The binder covers a largely helical surface on an antitoxin VbhA domain-containing protein from Mobiluncus, where aliphatic and aromatic side chains lie among charged ones. All structures and effects on binding described here are computed, and none has been measured.

Target sequence: MALELEKIFPDLFTGMTTEEIQRENDLWANQWLEGWQPDREQVKLGLMRRHGELTMDEFIKAVVKDAEEKYS

Starting minibinder, 93 residues: SKREEHEEFLKEFMERVDEIIDGEISSLRFDGEKGELRLEVRDNILYVVLIKKNGEERKKLTELPVSKSVLKRNREERIILMLFIAAQYYMLN

The two are predicted to dock like this:
Amino acid sequence: MALELEKIFPDLFTGMTTEEIQRENDLWANQWLEGWQPDREQVKLGLMRRHGELTMDEFIKAVVKDAEEKYS
Amino acid sequence: SKREEHEEFLKEFMERVDEIIDGEISSLRFDGEKGELRLEVRDNILYVVLIKKNGEERKKLTELPVSKSVLKRNREERIILMLFIAAQYYMLN
């Protein structure tokens, strides 16, 4: 199955090249096959980290907050 | 607090993940209340497995190539994915 996150969350991929989009889809595709699909916030946070918009410490805090809101 | 505990876990996890990605160790495990998160490298593949308490269920969460050439291109992506897996480990247990 070919994952196409840019069609599901098009606003998150604005300005990205085809190669960048493919790398993001490849990142999540393995988890999709294992039965765990990323949602919008997870994709957004991963892109923010990849683009240097969050330090690693900021990224960790955001991931924890996201998980608490969904799974607590 | 629970949030602070989760943040400390992920910080420790990330420090240890660098060791396994860099090949300094070949296995790593984290114990939780309801199970174990286990990471192992074999033949340049990183396996991530969740083992429920009592060992009755094992669920492979991912397997990722981690050869040096792959890591030169995809190290950050590997780290991002591992951190989300670790965060979900806390919620799946």

At the start, the binder's helix 1 lies against target I60, K61 and V64, and strand 4 hydrogen-bonds to target N30 and Q31. Helix 3 covers target L27, W36 and F59 and pairs its glutamates with target R23, R49 and R50. Each variant is made from the best design so far, the incumbent, and compared with it.

## Variant 1: Q88->K

Binding after Q88->K is predicted to be stronger. On helix 3, the glutamine hydrogen-bonds to and rests against target W36, whereas the lysine lies against target Y71. Its long, positively charged side chain may suit that aromatic ring well enough to offset contacts lost elsewhere with target R23 and W36. K88 is carried forward.

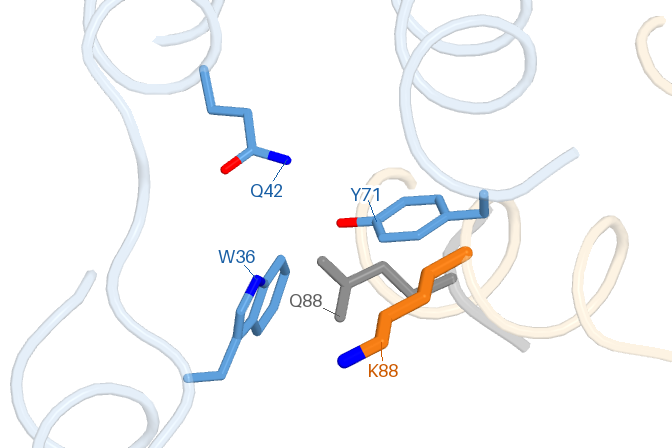
Q88->K, with the old side chain in gray, the new one in orange and target W36, Q42 and Y71 in blue. Dashes in these pictures mark polar contacts in a single prediction; the text follows the consensus of the predictions, so the two can differ.

## Variant 2: I80->N and K88->R

One would expect the variant with I80->N and K88->R to bind more weakly than the incumbent. In helix 3, position 80 keeps target F59 but loses R49, while the arginine reaches target W36 as well as Y71. This comparison alone cannot assign the loss to either mutation, and the pair is dropped.

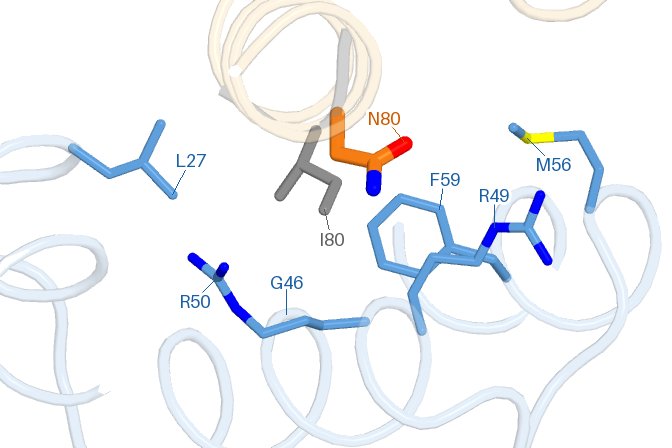
I80->N among target L27, R49, R50 and F59.

## Variant 3: E76->Y

In the E76->Y mutant, predicted binding is greatly diminished. The helix 3 glutamate forms a salt bridge with target R49, and the tyrosine instead lies against target R49 and R50. A bulky neutral ring probably suits this basic patch less well than an acid does. E76 stays.

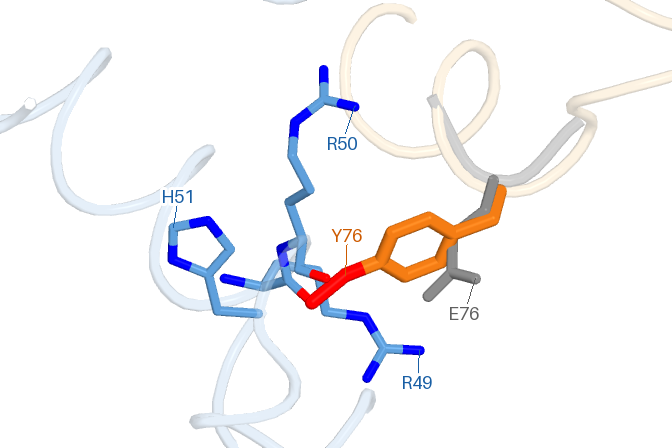
E76->Y beside target R49, R50 and H51.

## Variant 4: E63->D and M91->Y

Following E63->D and M91->Y, the modelled complex shows essentially unchanged binding. Either acid on strand 4 only grazes target N30, and the tyrosine on helix 3 covers the same target residues as the methionine: A67, E68, Y71 and S72. Neither mutation is kept.

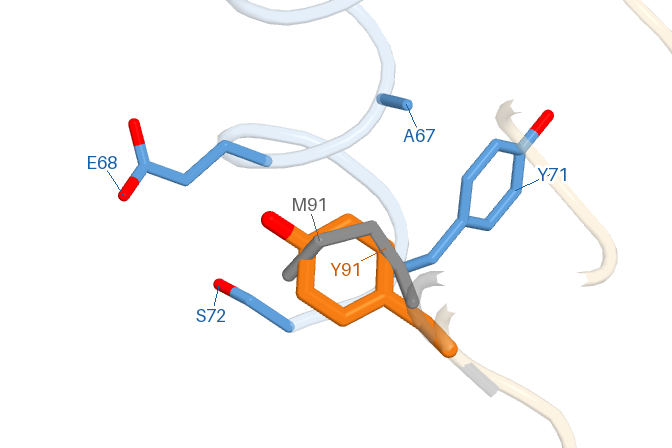
M91->Y with target A67, E68, Y71 and S72.

## Variant 5: I80->N

Against the incumbent, I80->N alone gives stronger predicted binding. The asparagine retains target F59 and lets go of R49. Elsewhere, binder K60 gains a salt bridge with target E34, and binder L10 and E77 meet target V63 and L27, respectively. A compact polar residue may let the binder settle better. N80 is adopted, and K88->R becomes the likely liability in variant 2.

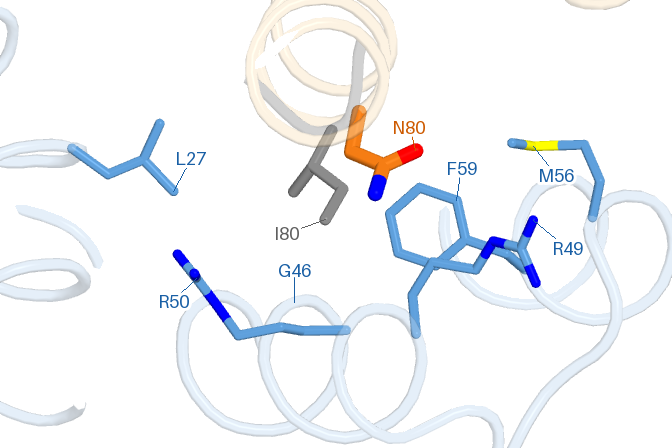
I80->N with target G46, R49, M56 and F59.

## Variant 6: E77->L

Computed binding after E77->L is about the same. This helix 3 position keeps target L27 but loses its salt bridge with target R50. The binder shifts, bringing its L64 against target Q31 and E34 while breaking the bridge from its K60 to target E34. Gains and losses may cancel, and E77 remains.

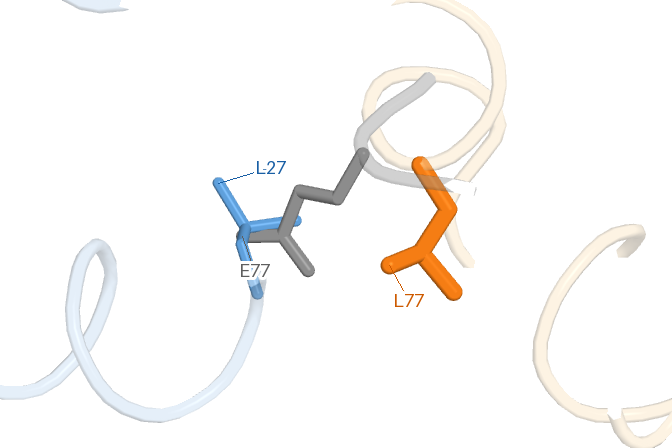
E77->L near target L27, with the old binder overlaid on the new pose.

## Variant 7: M14->K and M91->K

The variant carrying M14->K and M91->K is expected to bind more tightly than the incumbent. On helix 1, position 14 keeps target M56 but loses I60. Position 91 gives up target A67, E68, Y71 and S72 and finds no lasting partner. Binder E63 also no longer sits close to target E34, which may ease repulsion, but the contacts otherwise explain little. Both lysines go forward, with their contributions unresolved by this comparison.

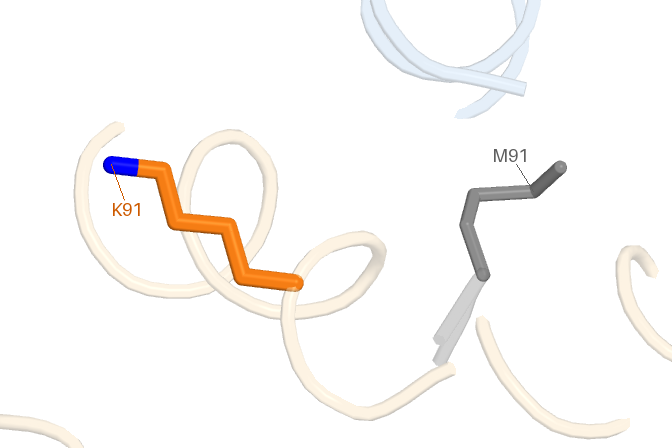
M91->K, with the old binder overlaid on the new pose and no target residue near enough to draw.

## Variant 8: K11->M

The K11->M mutant has its predicted binding preserved. The lysine on helix 1 only brushes target I60, and the methionine brushes target D57 and I60. The position seems too peripheral for a hydrophobic side chain to bury much surface, and K11 stays.

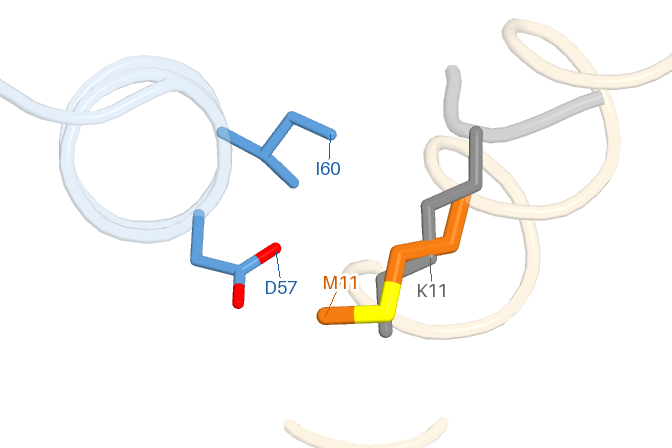
K11->M beside target D57 and I60.

## Variant 9: R3->E

Following R3->E, the complex shows little change in computed binding. Both side chains rest on target V64 from the start of helix 1, suggesting that charge matters little here. New contacts from binder E7 to target K61 and binder L10 to target V64 bring no clear benefit. The incumbent stands.

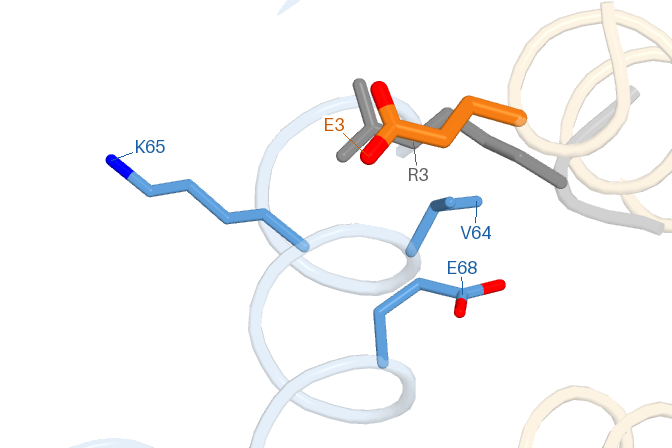
R3->E with target V64, K65 and E68.

## Variant 10: N74->M

Relative to the incumbent, N74->M is predicted to bind more weakly. The asparagine, in the loop before helix 3, grazes target R23, while the methionine has no consistent contact. Binder A87 newly meets target Y71. These small changes hardly explain the loss, though asparagine may better support the loop's shape. N74 is retained.

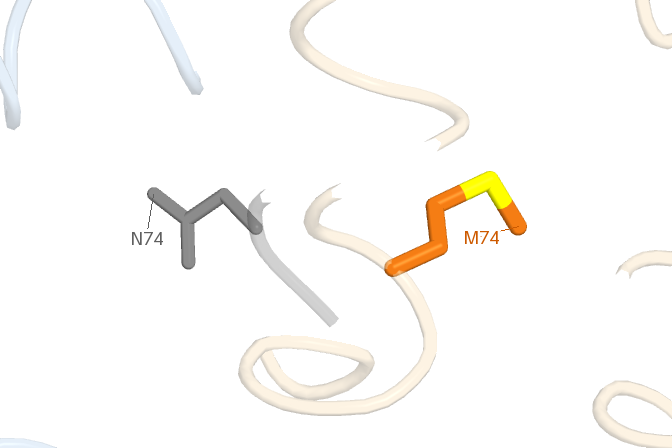
N74->M, with the old binder superimposed on the new pose and no target residue in range.

## Variant 11: Y90->F

Binding after Y90->F is predicted to be far weaker. The tyrosine on helix 3 has no persistent target contact, whereas the phenylalanine touches target A67, so the contacts do not account for the result. The missing hydroxyl might matter to the binder's own structure or solvation. Y90 stays.

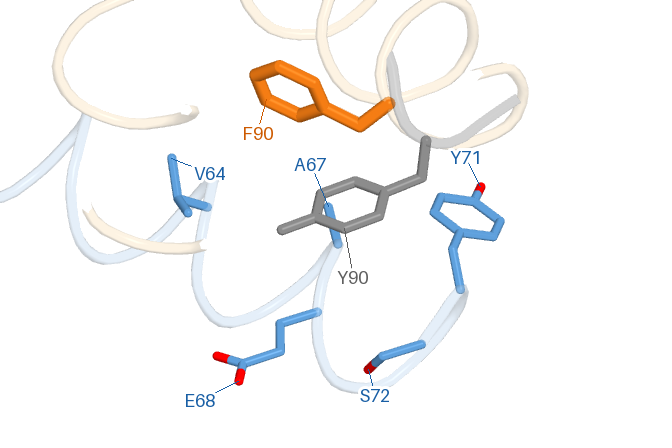
Y90->F near target V64, A67, E68 and Y71.

## Variant 12: N80->V and L83->F

One would expect the variant with N80->V and L83->F to bind about as tightly as the incumbent. N80 has no stable target contact in the current incumbent, and valine reaches target F59. One helical turn along, phenylalanine adds target M56 and I60 to the leucine's contact with F59. The extra hydrophobic contact yields no net gain, although opposing effects could be hidden. Neither is adopted.

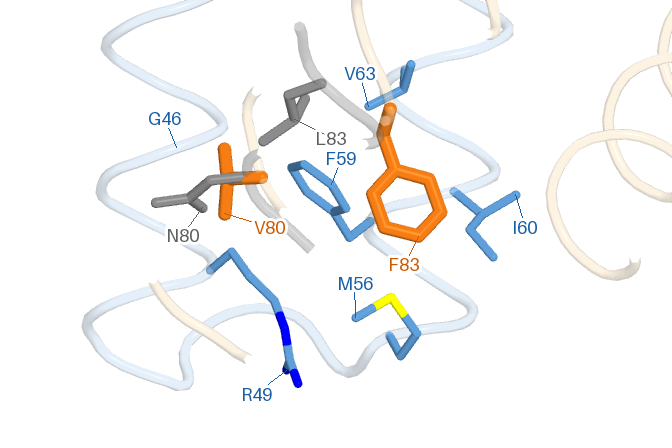
L83->F and N80->V with target M56, F59 and I60, the old binder overlaid on the new pose.

## Variant 13: L83->A

For the L83->A mutant, modelled binding is sharply diminished. Leucine sits against target F59, while alanine only skims target V63. Shortening the side chain probably leaves a gap in the hydrophobic interface, which a new contact between binder K14 and target I60 does not make up for. L83 is kept.

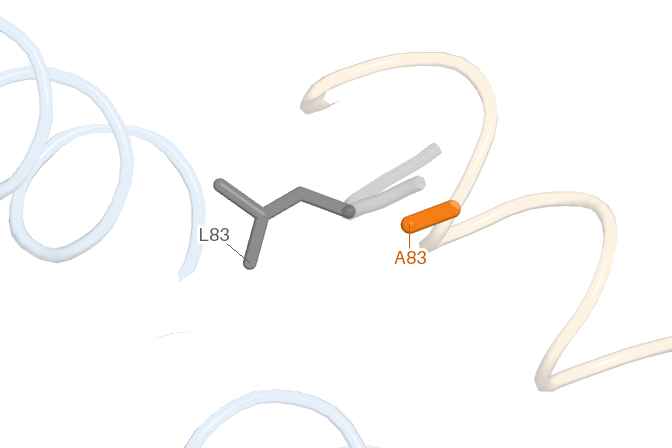
L83->A, with the old binder placed on the new pose and no target residue close enough to show.

## Variant 14: K14->M

Following K14->M, predicted binding is effectively unchanged. Methionine keeps target M56 and recovers I60, and binder E7 gains a salt bridge with target K61. Since undoing this half of variant 7 costs nothing evident, M91->K is the likely source of that improvement. The incumbent keeps K14.

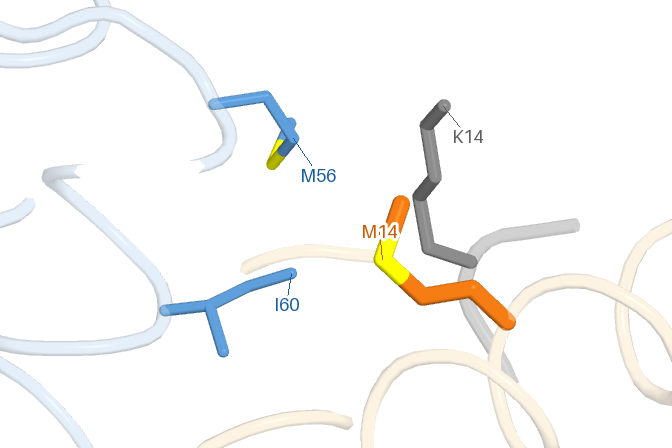
K14->M beside target M56 and I60.

## Variant 15: N80->Y

Compared with the incumbent, N80->Y gives weaker computed binding. Where asparagine has no regular partner, tyrosine hydrogen-bonds to target E24 and R50 and lies against target L27, G46, R49 and F59. Binder R73 gains a salt bridge with target E19 but also approaches the like-charged target R23. Crowding or repulsion may outweigh the added contacts, and N80 stays.

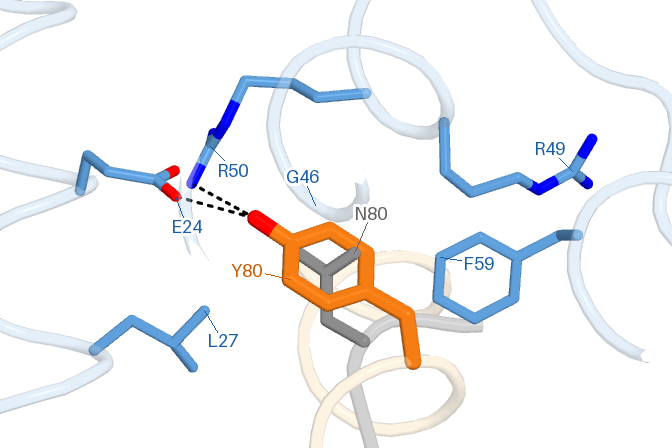
N80->Y among target E24, L27, R49, R50 and F59.

## Variant 16: E77->L and N80->I

Binding after E77->L and N80->I is modelled as much weaker. Position 77 moves from target L27 to R50, and the isoleucine picks up target R49 and F59. Two hydrophobic side chains now face arginines, plausibly a poor match. Variants 5 and 6 cast more suspicion on the isoleucine, but they come from earlier backgrounds, and the mutations may interact. Both are dropped.

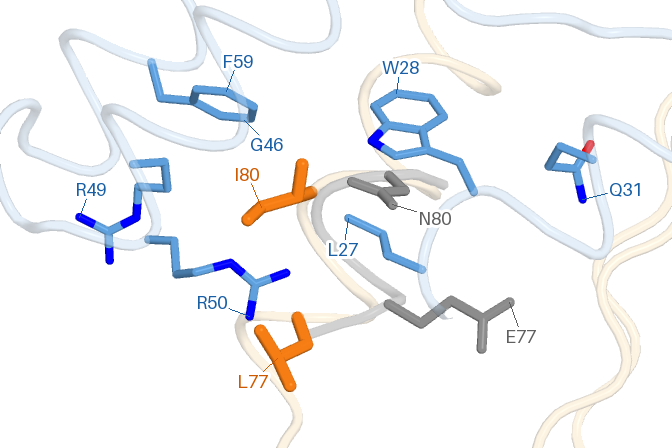
N80->I and E77->L with target L27, R49, R50 and F59.

## Variant 17: A87->I

The A87->I variant is expected to bind less tightly than the incumbent. Alanine on helix 3 makes no sustained target contact, while isoleucine reaches target Y71. The larger, branched side chain may crowd the interface or favor the helix less than alanine does. A87 remains.

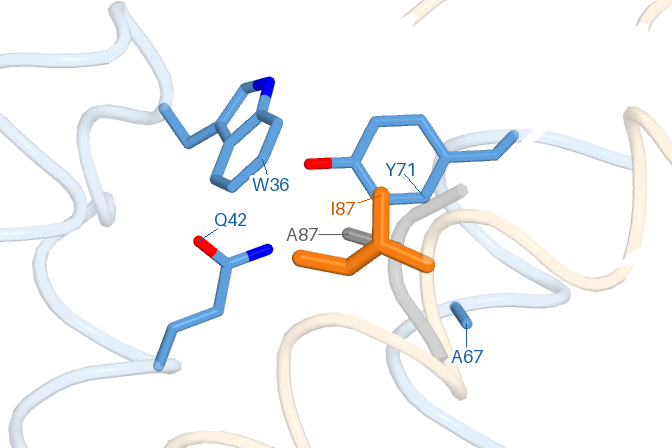
A87->I with target W36, Q42, A67 and Y71.

## Variant 18: L64->P and E76->D

Following L64->P and E76->D, the complex is predicted to show impaired binding. On strand 4, position 64 trades target Q31 for N30. E76 has no lasting contact in this incumbent, whereas aspartate forms a salt bridge with target R49, which binder N80 also now touches. Proline lacks a backbone NH and could disturb the strand, but neither mutation is tested alone. The incumbent stands.

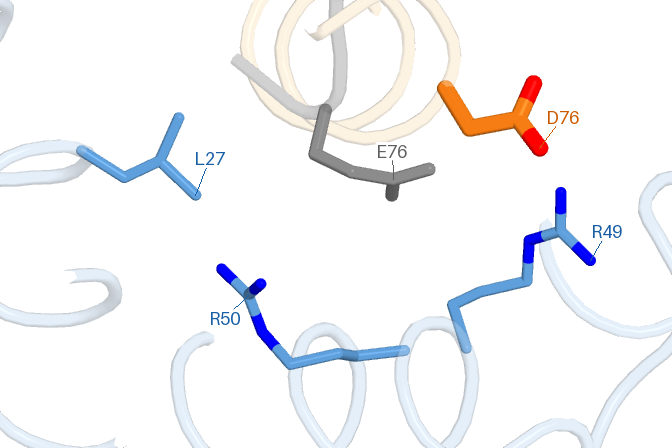
E76->D near target L27, R49 and R50.

## The best design and what the target favors

The best design is variant 7, which carries M14->K, I80->N, Q88->K and M91->K. It is predicted to bind far more strongly than the start, and its interface is modelled with confidence.

Final sequence: SKREEHEEFLKEFKERVDEIIDGEISSLRFDGEKGELRLEVRDNILYVVLIKKNGEERKKLTELPVSKSVLKRNREERINLMLFIAAKYYKLN

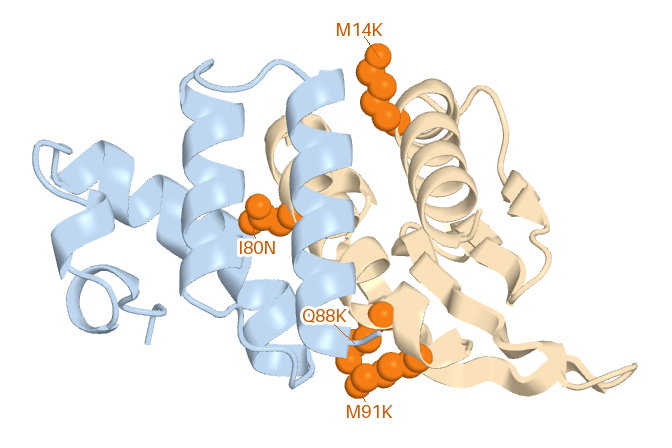
The final complex, with the target in pale blue, the binder in pale orange and side chains that differ from the start as orange spheres.

The predictions favor a binder with substantial hydrophobic side chains on helix 3: L83 against target F59 and F84 against target W36, with binder E77 resting on target L27. On helix 1, binder R3, H6, E7, L10 and K14 cover the target helix from M56 to V64, and binder L64 meets target Q31. Positions 3, 11 and 14 tolerate the substitutions tried, while the roles of H6, E7, L10 and F84 rest on contacts alone.

Around that core, the predictions favor a compact polar asparagine at binder position 80, lysines at 88 and 91, and retention of N74, E76, A87 and Y90. They disfavor alanine at 83, phenylalanine at 90, tyrosine at 76 and the pairing of L77 with I80 most strongly. Methionine at 74, isoleucine or tyrosine at 80, isoleucine at 87, the pairing of P64 with D76 and probably arginine at 88 also fare worse. Added bulk near target R49, R50 or Y71 often makes more contacts without improving predicted binding.